# Design review: a minibinder against a Paucidesulfovibrio response regulator

The target is a response regulator receiver domain-containing protein from Paucidesulfovibrio.

Target sequence: MNRNEIMILIVDRNPHVREFLGREFRSRGFGICAAGSAEAMRCRLASSTRPDLVILDPDLPPYGEDALLGELCSAHPDLPLVLHGHGVGDYSCPGPGVIELVEKSGRTDALGAAVDRALWRASRRTDAL

Starting binder sequence: FEEELRIAEFASILYFASDSPGIKAKRRREIEEVVRAAGSPELARRAEEFFEKYRRKAEAEAQ

Predicted starting complex, target first:
């Protein structure tokens, strides 16, 4: 799998988180785009260069966390998601899509591993979604 | 060394991104642990620079 062909969308309300994670994953060979709001995320997902994976902090005001996740899973069921936030261990996937759950911390090794797992799991699905 | 610096930087970002005292305490402990384990005065200074950088950014954004 060539990481150069993989685009990750980083969705987080905090610009410094977006900037840091962008540098981190670009250094690992990924293409990176970012969104700081649900509207910016929707615009990016509607573009002709749709991302291959989304890293999402579901704490994205003004929307409730459940509503945003439900929208993503309904509108983009074949798009793997990595939830990256505080207390995300309580989330469950609302549909058949690929979701990985990662608790925010200063260490990004778990986030990196979850991204790799999500991409691998998405590539193993037999359905053309 | 470089990995420890990245941890200190991201923990500083997350520290100032949260209003939760419990989350802030966890981020501060992460910084302290990585600085202590490294035993490097240079890493300690650079970790302090990151924390101060993001403190100033958070203060400017609050004004």
């Amino acid at each position: 799998m060539n990481r150069n062909e993989i685009m990750i969308l980083i969705v987080d309300r905090n610009p410094h988180v977006r900037e840091f994670l962008g540098r981190e994953f670009r250094s690992r060979g990924f293409g990176i785009c970012a969104a700081g709001s649900a509207e910016a995320m929707r615009c990016r997902l509607a573009s002709s260069t749709r991302p291959d994976l989304v890293i999402l902090d579901p704490d994205l005001p003004p929307y409730g966390e459940d509503a945003l996740l439900g929208e993503l899973c309904s509108a983009h069921p074949d798009l793997p998601l990595v939830l990256h936030g505080h207390g995300v261990g309580d989330y469950s996937c609302p549909g058949p899509g690929v979701i990985e759950l990662v608790e925010k911390s200063g260490r990004t090794d778990a986030l990196g591993a979850a991204v790799d797992r999500a991409l691998w799991r998405a590539s193993r699905r037999t359905d053309a979604l | 060394f470089e990995e420890e610096l990245r941890i200190a930087e991201f923990a500083s970002i997350l520290y100032f991104a949260s209003d939760s005292p419990g989350i802030k305490a966890k981020r501060r402990r992460e910084i302290e642990e990585v600085v202590r384990a490294a035993g490097s005065p240079e890493l300690a200074r650079r970790a302090e620079e990151f924390f101060e950088k993001y403190r100033r950014k958070a203060e400017a954004e609050a004004q």

All structures and changes in binding described here are computed predictions, not measurements.

## The target loop around Ser105 and Gly106

The first variant carries E30R in binder helix 2, where Glu30 rests against target Ser105 and hydrogen bonds to the backbone of Gly106. It is a far poorer predicted binder than the starting sequence, which remains the working design. The variant cannot be placed reliably on the target. A likely reason is that the long, positive arginine suits this loop badly, since the target already has Lys104 and Arg107 there.

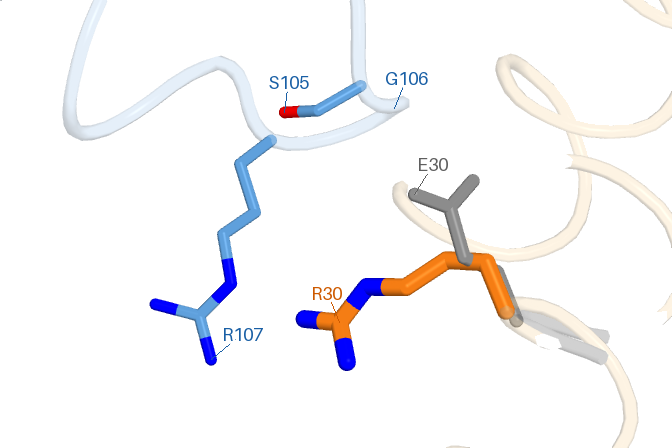
E30R beside target Ser105, Gly106 and Arg107, with the old side chain in gray, the new one in orange and target residues in blue. The close-ups each come from a single predicted structure, whose polar contacts are dashed; the discussion ignores those that don't recur across predictions.

E30Q replaces the same loop-contacting glutamate with its uncharged amide. The substitution is predicted to be harmless but brings no gain, so Glu30 stays. Binder Gln30 keeps the hydrogen bond to target Gly106, while binder Arg27 takes over the packing against target Ser105. The negative charge at this position therefore seems dispensable.

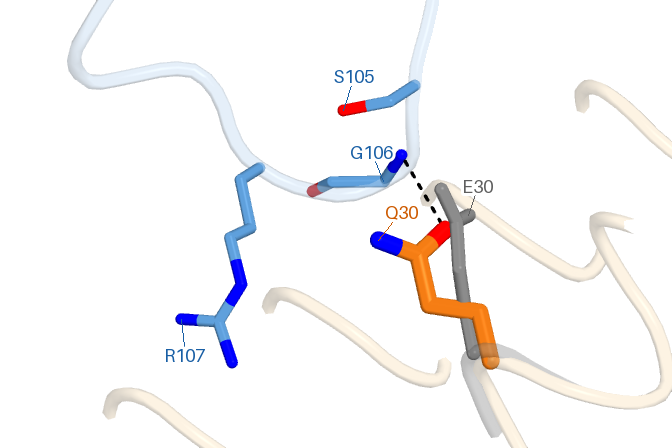
E30Q with target Ser105, Gly106 and Arg107.

## Binder helix 1 and the target surface around Phe20

The next variant combines E9D, F10L, A11Q and E30R. Binder Glu9 lies against target Phe20 and forms a salt bridge with Arg23, and binder Phe10 sits among target Val17, Phe20, Leu21, His84, Gly106 and Thr108. Binder Ala11 grazes target Gly106, the hydrogen-bond partner of Glu30. Together the substitutions are predicted to be very harmful, and they are dropped. No dependable complex emerges. E30R does as much on its own, so little can be concluded about the other three.

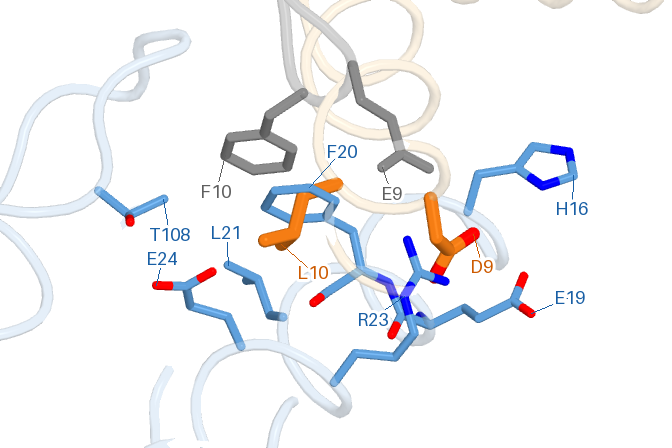
F10L and E9D overlaid on the working design's pose, near target Phe20, Leu21, Arg23 and Thr108.

F10Y, L14T, E30S and Y54L again alter binder Phe10 and Glu30, along with Leu14, which meets target Lys104 and Ser105, and Tyr54, which meets target His16. The result is a far poorer predicted binder and is set aside. Its position on the target is uncertain. A hydroxyl in a largely nonpolar pocket and shorter side chains elsewhere could all contribute, but their effects cannot be separated.

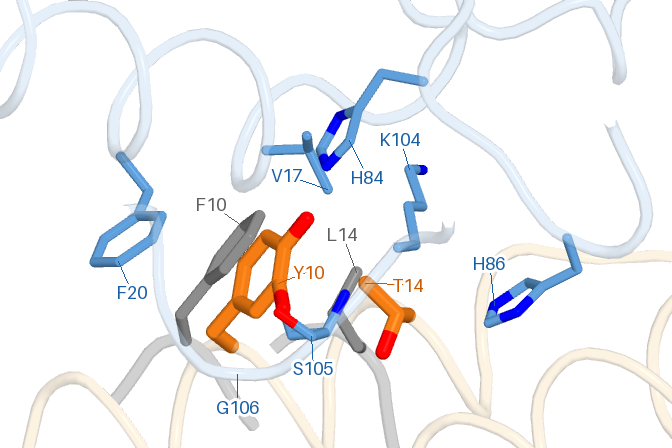
F10Y and L14T among target Val17, Phe20, His84, Lys104 and Ser105.

E9M puts methionine where binder Glu9 touches target Phe20 and pairs with Arg23. Predicted binding is about the same, and the working design keeps its glutamate. Met9 loses the salt bridge but still lies against target Phe20, which suggests that a flexible nonpolar chain can make up in packing what it gives up in charge.

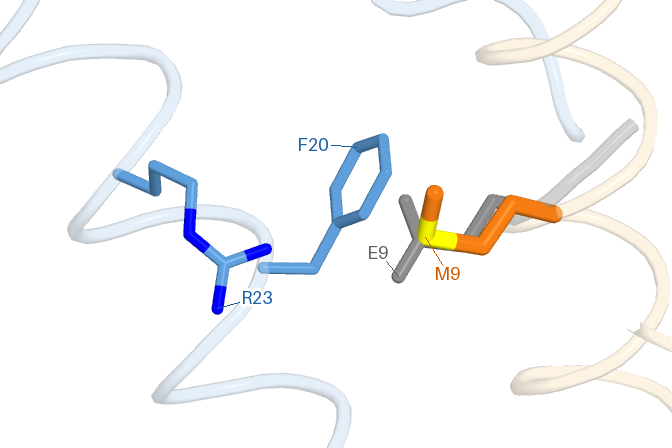
E9M beside target Phe20 and Arg23.

## Binder helices 2 and 3 and the target loops at His86 and Lys104

A47F enlarges a residue in binder helix 3 that has no lasting contact with the target. The variant is a better predicted binder and becomes the working design. Phe47 does not engage the target either, so the contacts do not explain the gain.

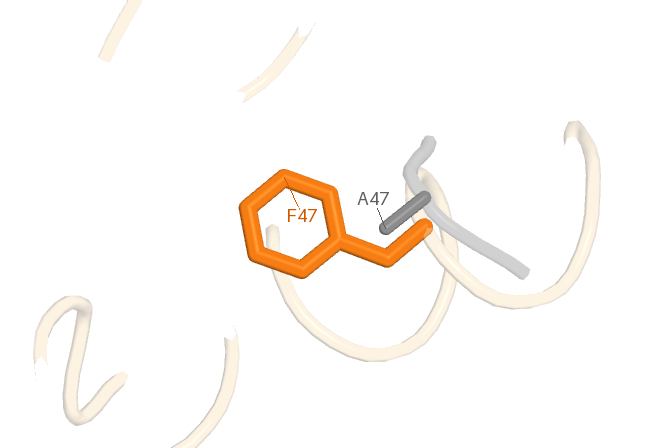
A47F in the binder, with no target residue near enough to draw.

R27Q changes binder Arg27 in helix 2, which only brushes target His86, Lys104, Ser105 and Gly106. This is predicted to be harmful and is not kept. Gln27 remains at the fringe of these loops and no longer reaches Ser105. Binder Phe10 picks up that serine, and binder Lys26 gains a salt bridge to target Glu103 and a hydrogen bond to the Lys104 backbone. With these additions, the contacts offer no clear reason for the decline.

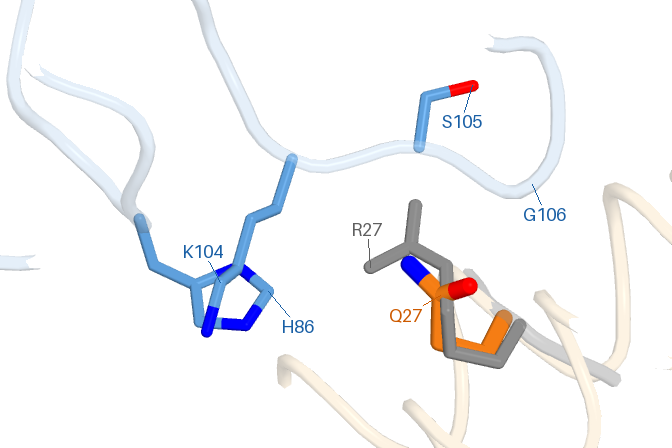
R27Q with target His86, Lys104, Ser105 and Gly106.

E3P, R27F, E30Q and F50L come together. Binder Glu3 just reaches target Arg107, binder Arg27 and Glu30 face the target loop at Ser105 and Gly106, and binder Phe50 has no consistent target partner. The combination is predicted to be helpful, and all four substitutions enter the working design.

Binder Phe27 now packs against target His86, Lys104 and Ser105, and binder Gln30 hydrogen bonds to target Ser105 as well as the Gly106 backbone. Binder Lys26 engages target Glu103 and Lys104, while Pro3 and Leu50 make no lasting contact. The ring plausibly covers a surface that arginine only skims, though R27F is never tested alone. The Lys26 interactions also appear with R27Q, so they do not guarantee a gain.

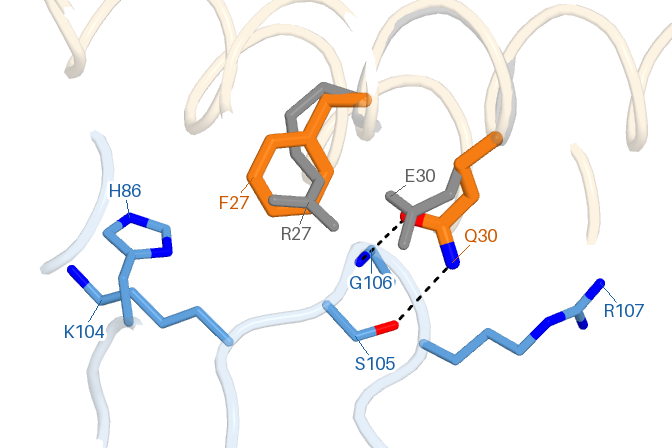
R27F and E30Q beside target His86, Lys104, Ser105, Gly106 and Arg107.

F47A returns binder position 47, still without a regular target contact, to alanine. This gives a better predicted binder, and the working design adopts it. Ala47 adds nothing visible at the interface. Opposite substitutions are thus each favored in a different background, perhaps because F50L, about one helical turn away, alters what fits within the binder.

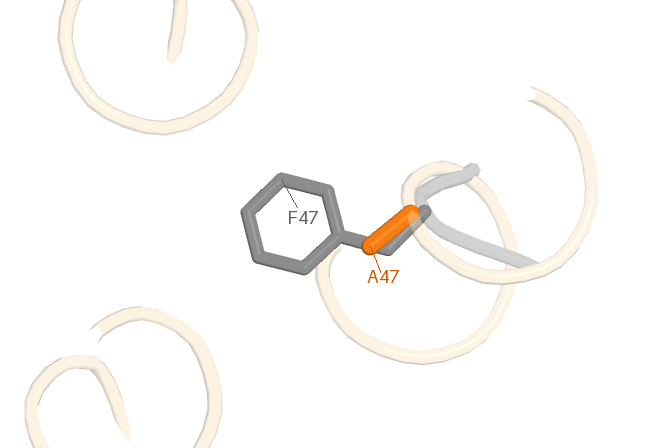
F47A in the binder, with no target residue close enough to show.

## The target helix from His16 to Arg23 and its neighboring loops

E9Q, I13G, L14Q and Y54H span binder helices 1 and 3. Ile13 lies against target His16, Val17 and Phe20, Glu9 against target Phe20 and Arg23, Leu14 against target Lys104 and Ser105, and Tyr54 against target His16. The set is predicted to be very harmful and is discarded. No trustworthy bound arrangement is found. Lost nonpolar surface and a helix-weakening glycine are both plausible causes.

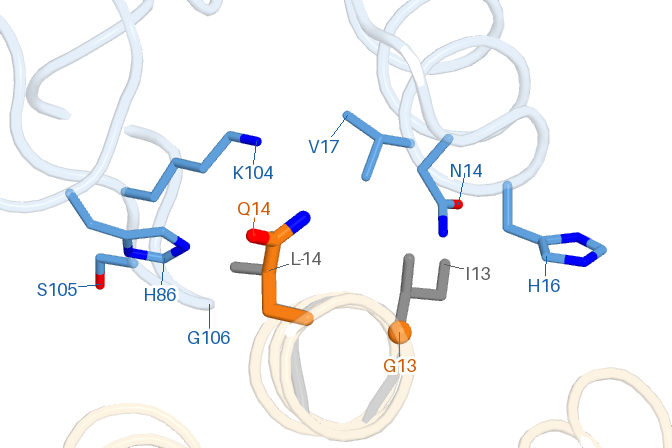
L14Q and I13G overlaid on the working design's pose, near target His16, Val17, Lys104 and Ser105.

E9A trims binder Glu9, the partner of target Phe20 and Arg23, to a methyl side chain. The variant is a far poorer predicted binder, so Glu9 stays. Ala9 holds no lasting contact, the binder shifts on the target, and binder Tyr54 leaves target His16. Methionine keeps the Phe20 packing in the earlier background, so the likely problem is losing that packing and the salt bridge together.

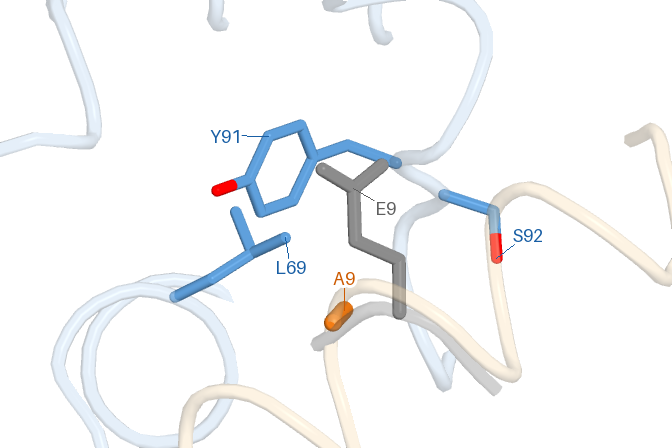
E9A, with the working design overlaid on the variant's pose, near target Leu69, Tyr91 and Ser92.

I23V shortens binder Ile23, which leans on target His86 from helix 2. The change is predicted to be harmless, with no advantage, and is not carried forward. Val23 still reaches the histidine, so isoleucine's extra carbon appears to add little.

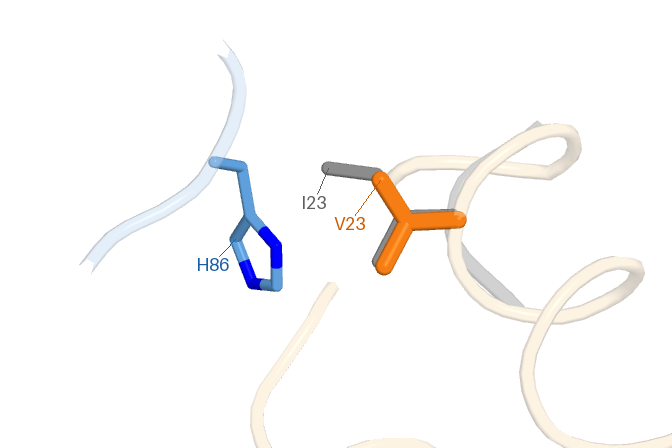
I23V beside target His86.

F10W enlarges the binder ring enclosed by target Val17, Phe20, Leu21, His84, Ser105, Gly106 and Thr108. A poorer predicted binder results, and Phe10 is retained. Trp10 keeps most of the packing and hydrogen bonds to the backbone of target Ser105. However, binder Ile7 loses target Gly106, and binder Leu14 and Gln30 lose their interactions with Ser105. The larger ring probably fits only at its neighbors' expense.

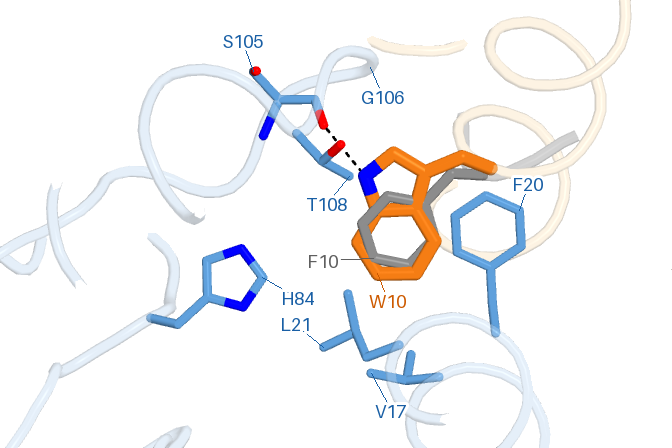
F10W among target Val17, Phe20, Leu21, His84, Ser105, Gly106 and Thr108.

Another variant joins I13G, L14Y, A17G and F27H. Binder Ile13 covers the target helix around Val17, binder Ala17 touches target Asn14, and binder Leu14 and Phe27 share target Lys104 and Ser105, with Phe27 also on His86. It is a much poorer predicted binder and is dropped. The modelling settles on no reliable complex. Two glycines may loosen helix 1 while removing packing, although the new rings could also be responsible.

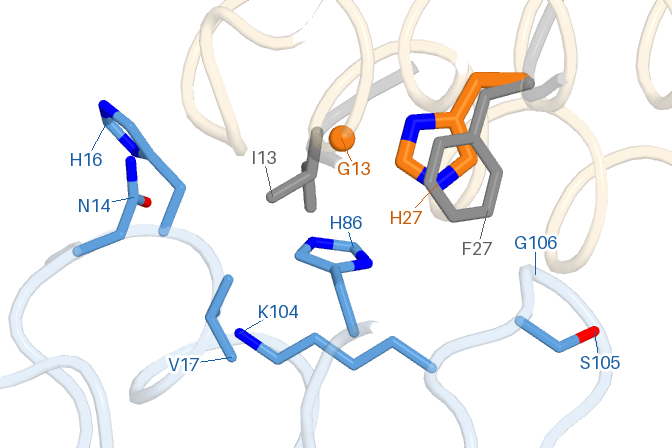
I13G and F27H overlaid on the working design's pose, near target His16, Val17, His86, Lys104 and Ser105.

## The pocket around binder Phe10 and its surroundings

I7L, L14V, I23F and Y54W reshape several packing residues. Binder Ile7 touches target Gly106 and Arg107, Leu14 touches target Lys104 and Ser105, Ile23 touches target His86, and Tyr54 touches target His16. The group is predicted to be very harmful and is not adopted.

Binder Leu7, Phe23 and Trp54 keep their partners, but Val14 leaves the loop and merely grazes target Val17. Binder Glu9 loses its salt bridge, and binder Lys26 and Gln30 lose hydrogen bonds to target Lys104 and Ser105, respectively. The short, branched valine is a reasonable suspect, but no variant isolates it.

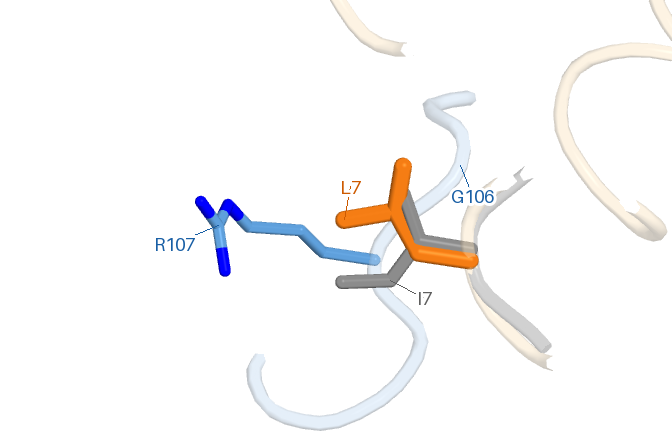
I7L beside target Gly106 and Arg107.

E9Q, A11V, F27W and Q30M alter binder Glu9, paired with target Arg23, and binder Ala11, at the edge of target Gly106. They also replace binder Phe27, against target His86, Lys104 and Ser105, and binder Gln30, hydrogen bonded to target Ser105 and Gly106. This is a far poorer predicted binder, leaving the working design unchanged.

Gln9 and Trp27 preserve their packing, Val11 stays peripheral, and Met30 rests on target Gly106. The salt bridges from binder positions 9 and 26 disappear, as do the hydrogen bonds from 26 and 30 and the Leu14 contact with target Ser105. The combined loss of polar interactions is a likely cause.

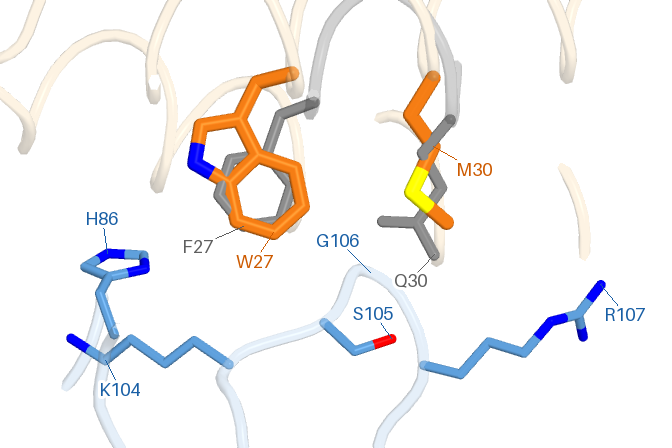
F27W and Q30M with target His86, Lys104, Ser105, Gly106 and Arg107.

F10V places a small branched side chain where binder Phe10 bridges the target's Phe20 helix, His84 strand and Gly106 loop. The substitution is predicted to be harmful, and phenylalanine stays. Val10 reaches only target Phe20 and Gly106, binder Glu9 slips off Phe20, and binder Lys26 loses its hydrogen bond to target Lys104. Valine seems to leave the pocket underfilled.

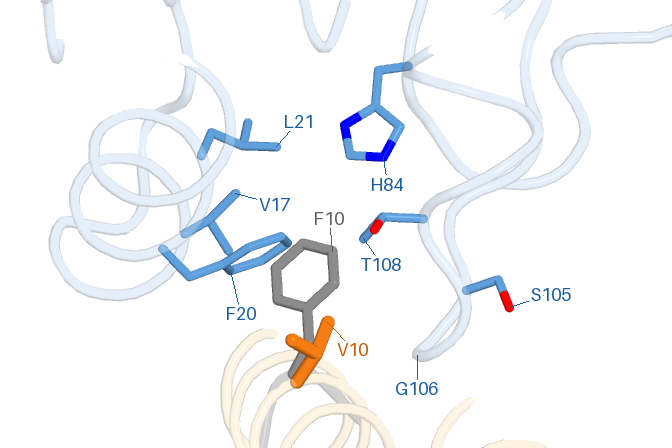
F10V among target Val17, Phe20, Leu21, His84, Gly106 and Thr108.

I7V removes a carbon from binder Ile7, which sits against target Gly106 and Arg107. Predicted binding is essentially unchanged, and the working design keeps Ile7. Val7 touches the same residues, suggesting that a smaller aliphatic side chain is enough here.

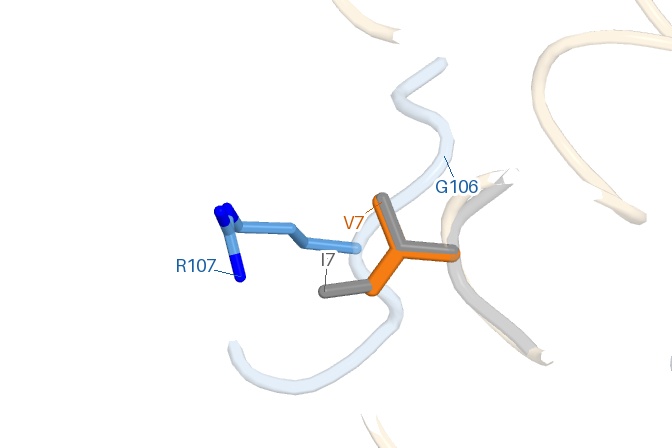
I7V beside target Gly106 and Arg107.

E9H introduces an imidazole ring where binder Glu9 meets target Phe20 and Arg23. It is predicted to be very harmful and is not kept. The variant has no well-defined placement on the target. Histidine presumably offers neither the charge of glutamate nor the flexible reach of methionine.

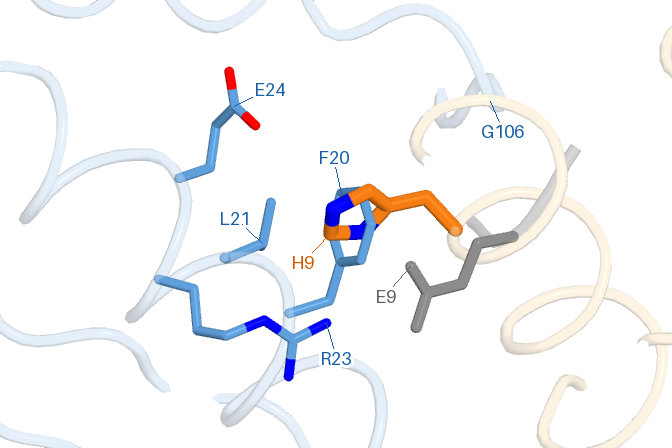
E9H overlaid on the working design's pose, near target Phe20, Leu21, Arg23 and Glu24.

## The interface as a whole

The best design overall is the working design reached with F47A. It differs from the start by E3P, R27F, E30Q and F50L, and it is a far better predicted binder with a confidently modelled interface.

Final binder sequence: FEPELRIAEFASILYFASDSPGIKAKFRRQIEEVVRAAGSPELARRAEELFEKYRRKAEAEAQ

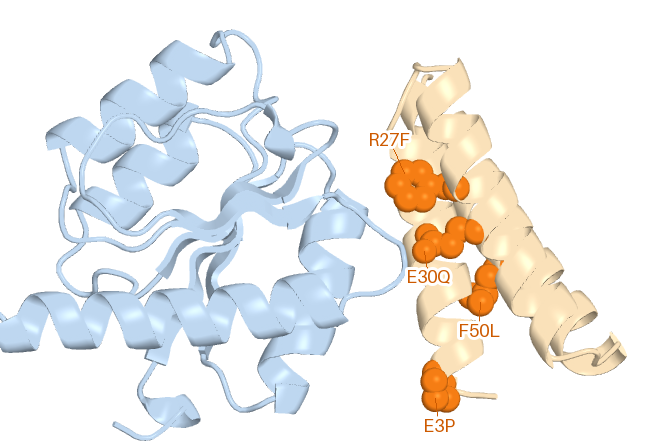
The whole final complex, with the target in pale blue, the binder in pale orange and side chains that differ from the start as orange spheres.

On binder helix 1, the predictions favor phenylalanine at position 10 over both the larger tryptophan and the smaller valine. Position 9 favors a flexible side chain that reaches target Phe20: glutamate also pairs with Arg23, and methionine is tolerated in the starting background. Binder Ile13, Leu14 and Ala17 extend the nonpolar face and seem worth keeping, although they are changed only in combinations. Isoleucine and valine serve about equally at binder position 7, as they do at 23 in helix 2.

Along the target loops, the favored design pairs an aromatic Phe27 with a hydrogen-bonding Gln30 and a Lys26 that reaches target Glu103. That arrangement arrives together with binder Pro3 and Leu50, so the credit is shared, and alanine is preferred at 47 in this background. From helix 3, binder Tyr54, Lys57 and Glu61 gather around target His16.

The predictions argue against arginine at binder position 30 and alanine or histidine at 9. They also disfavor combinations that put glycine into helix 1, shrink its nonpolar face, or strip away several polar interactions at once.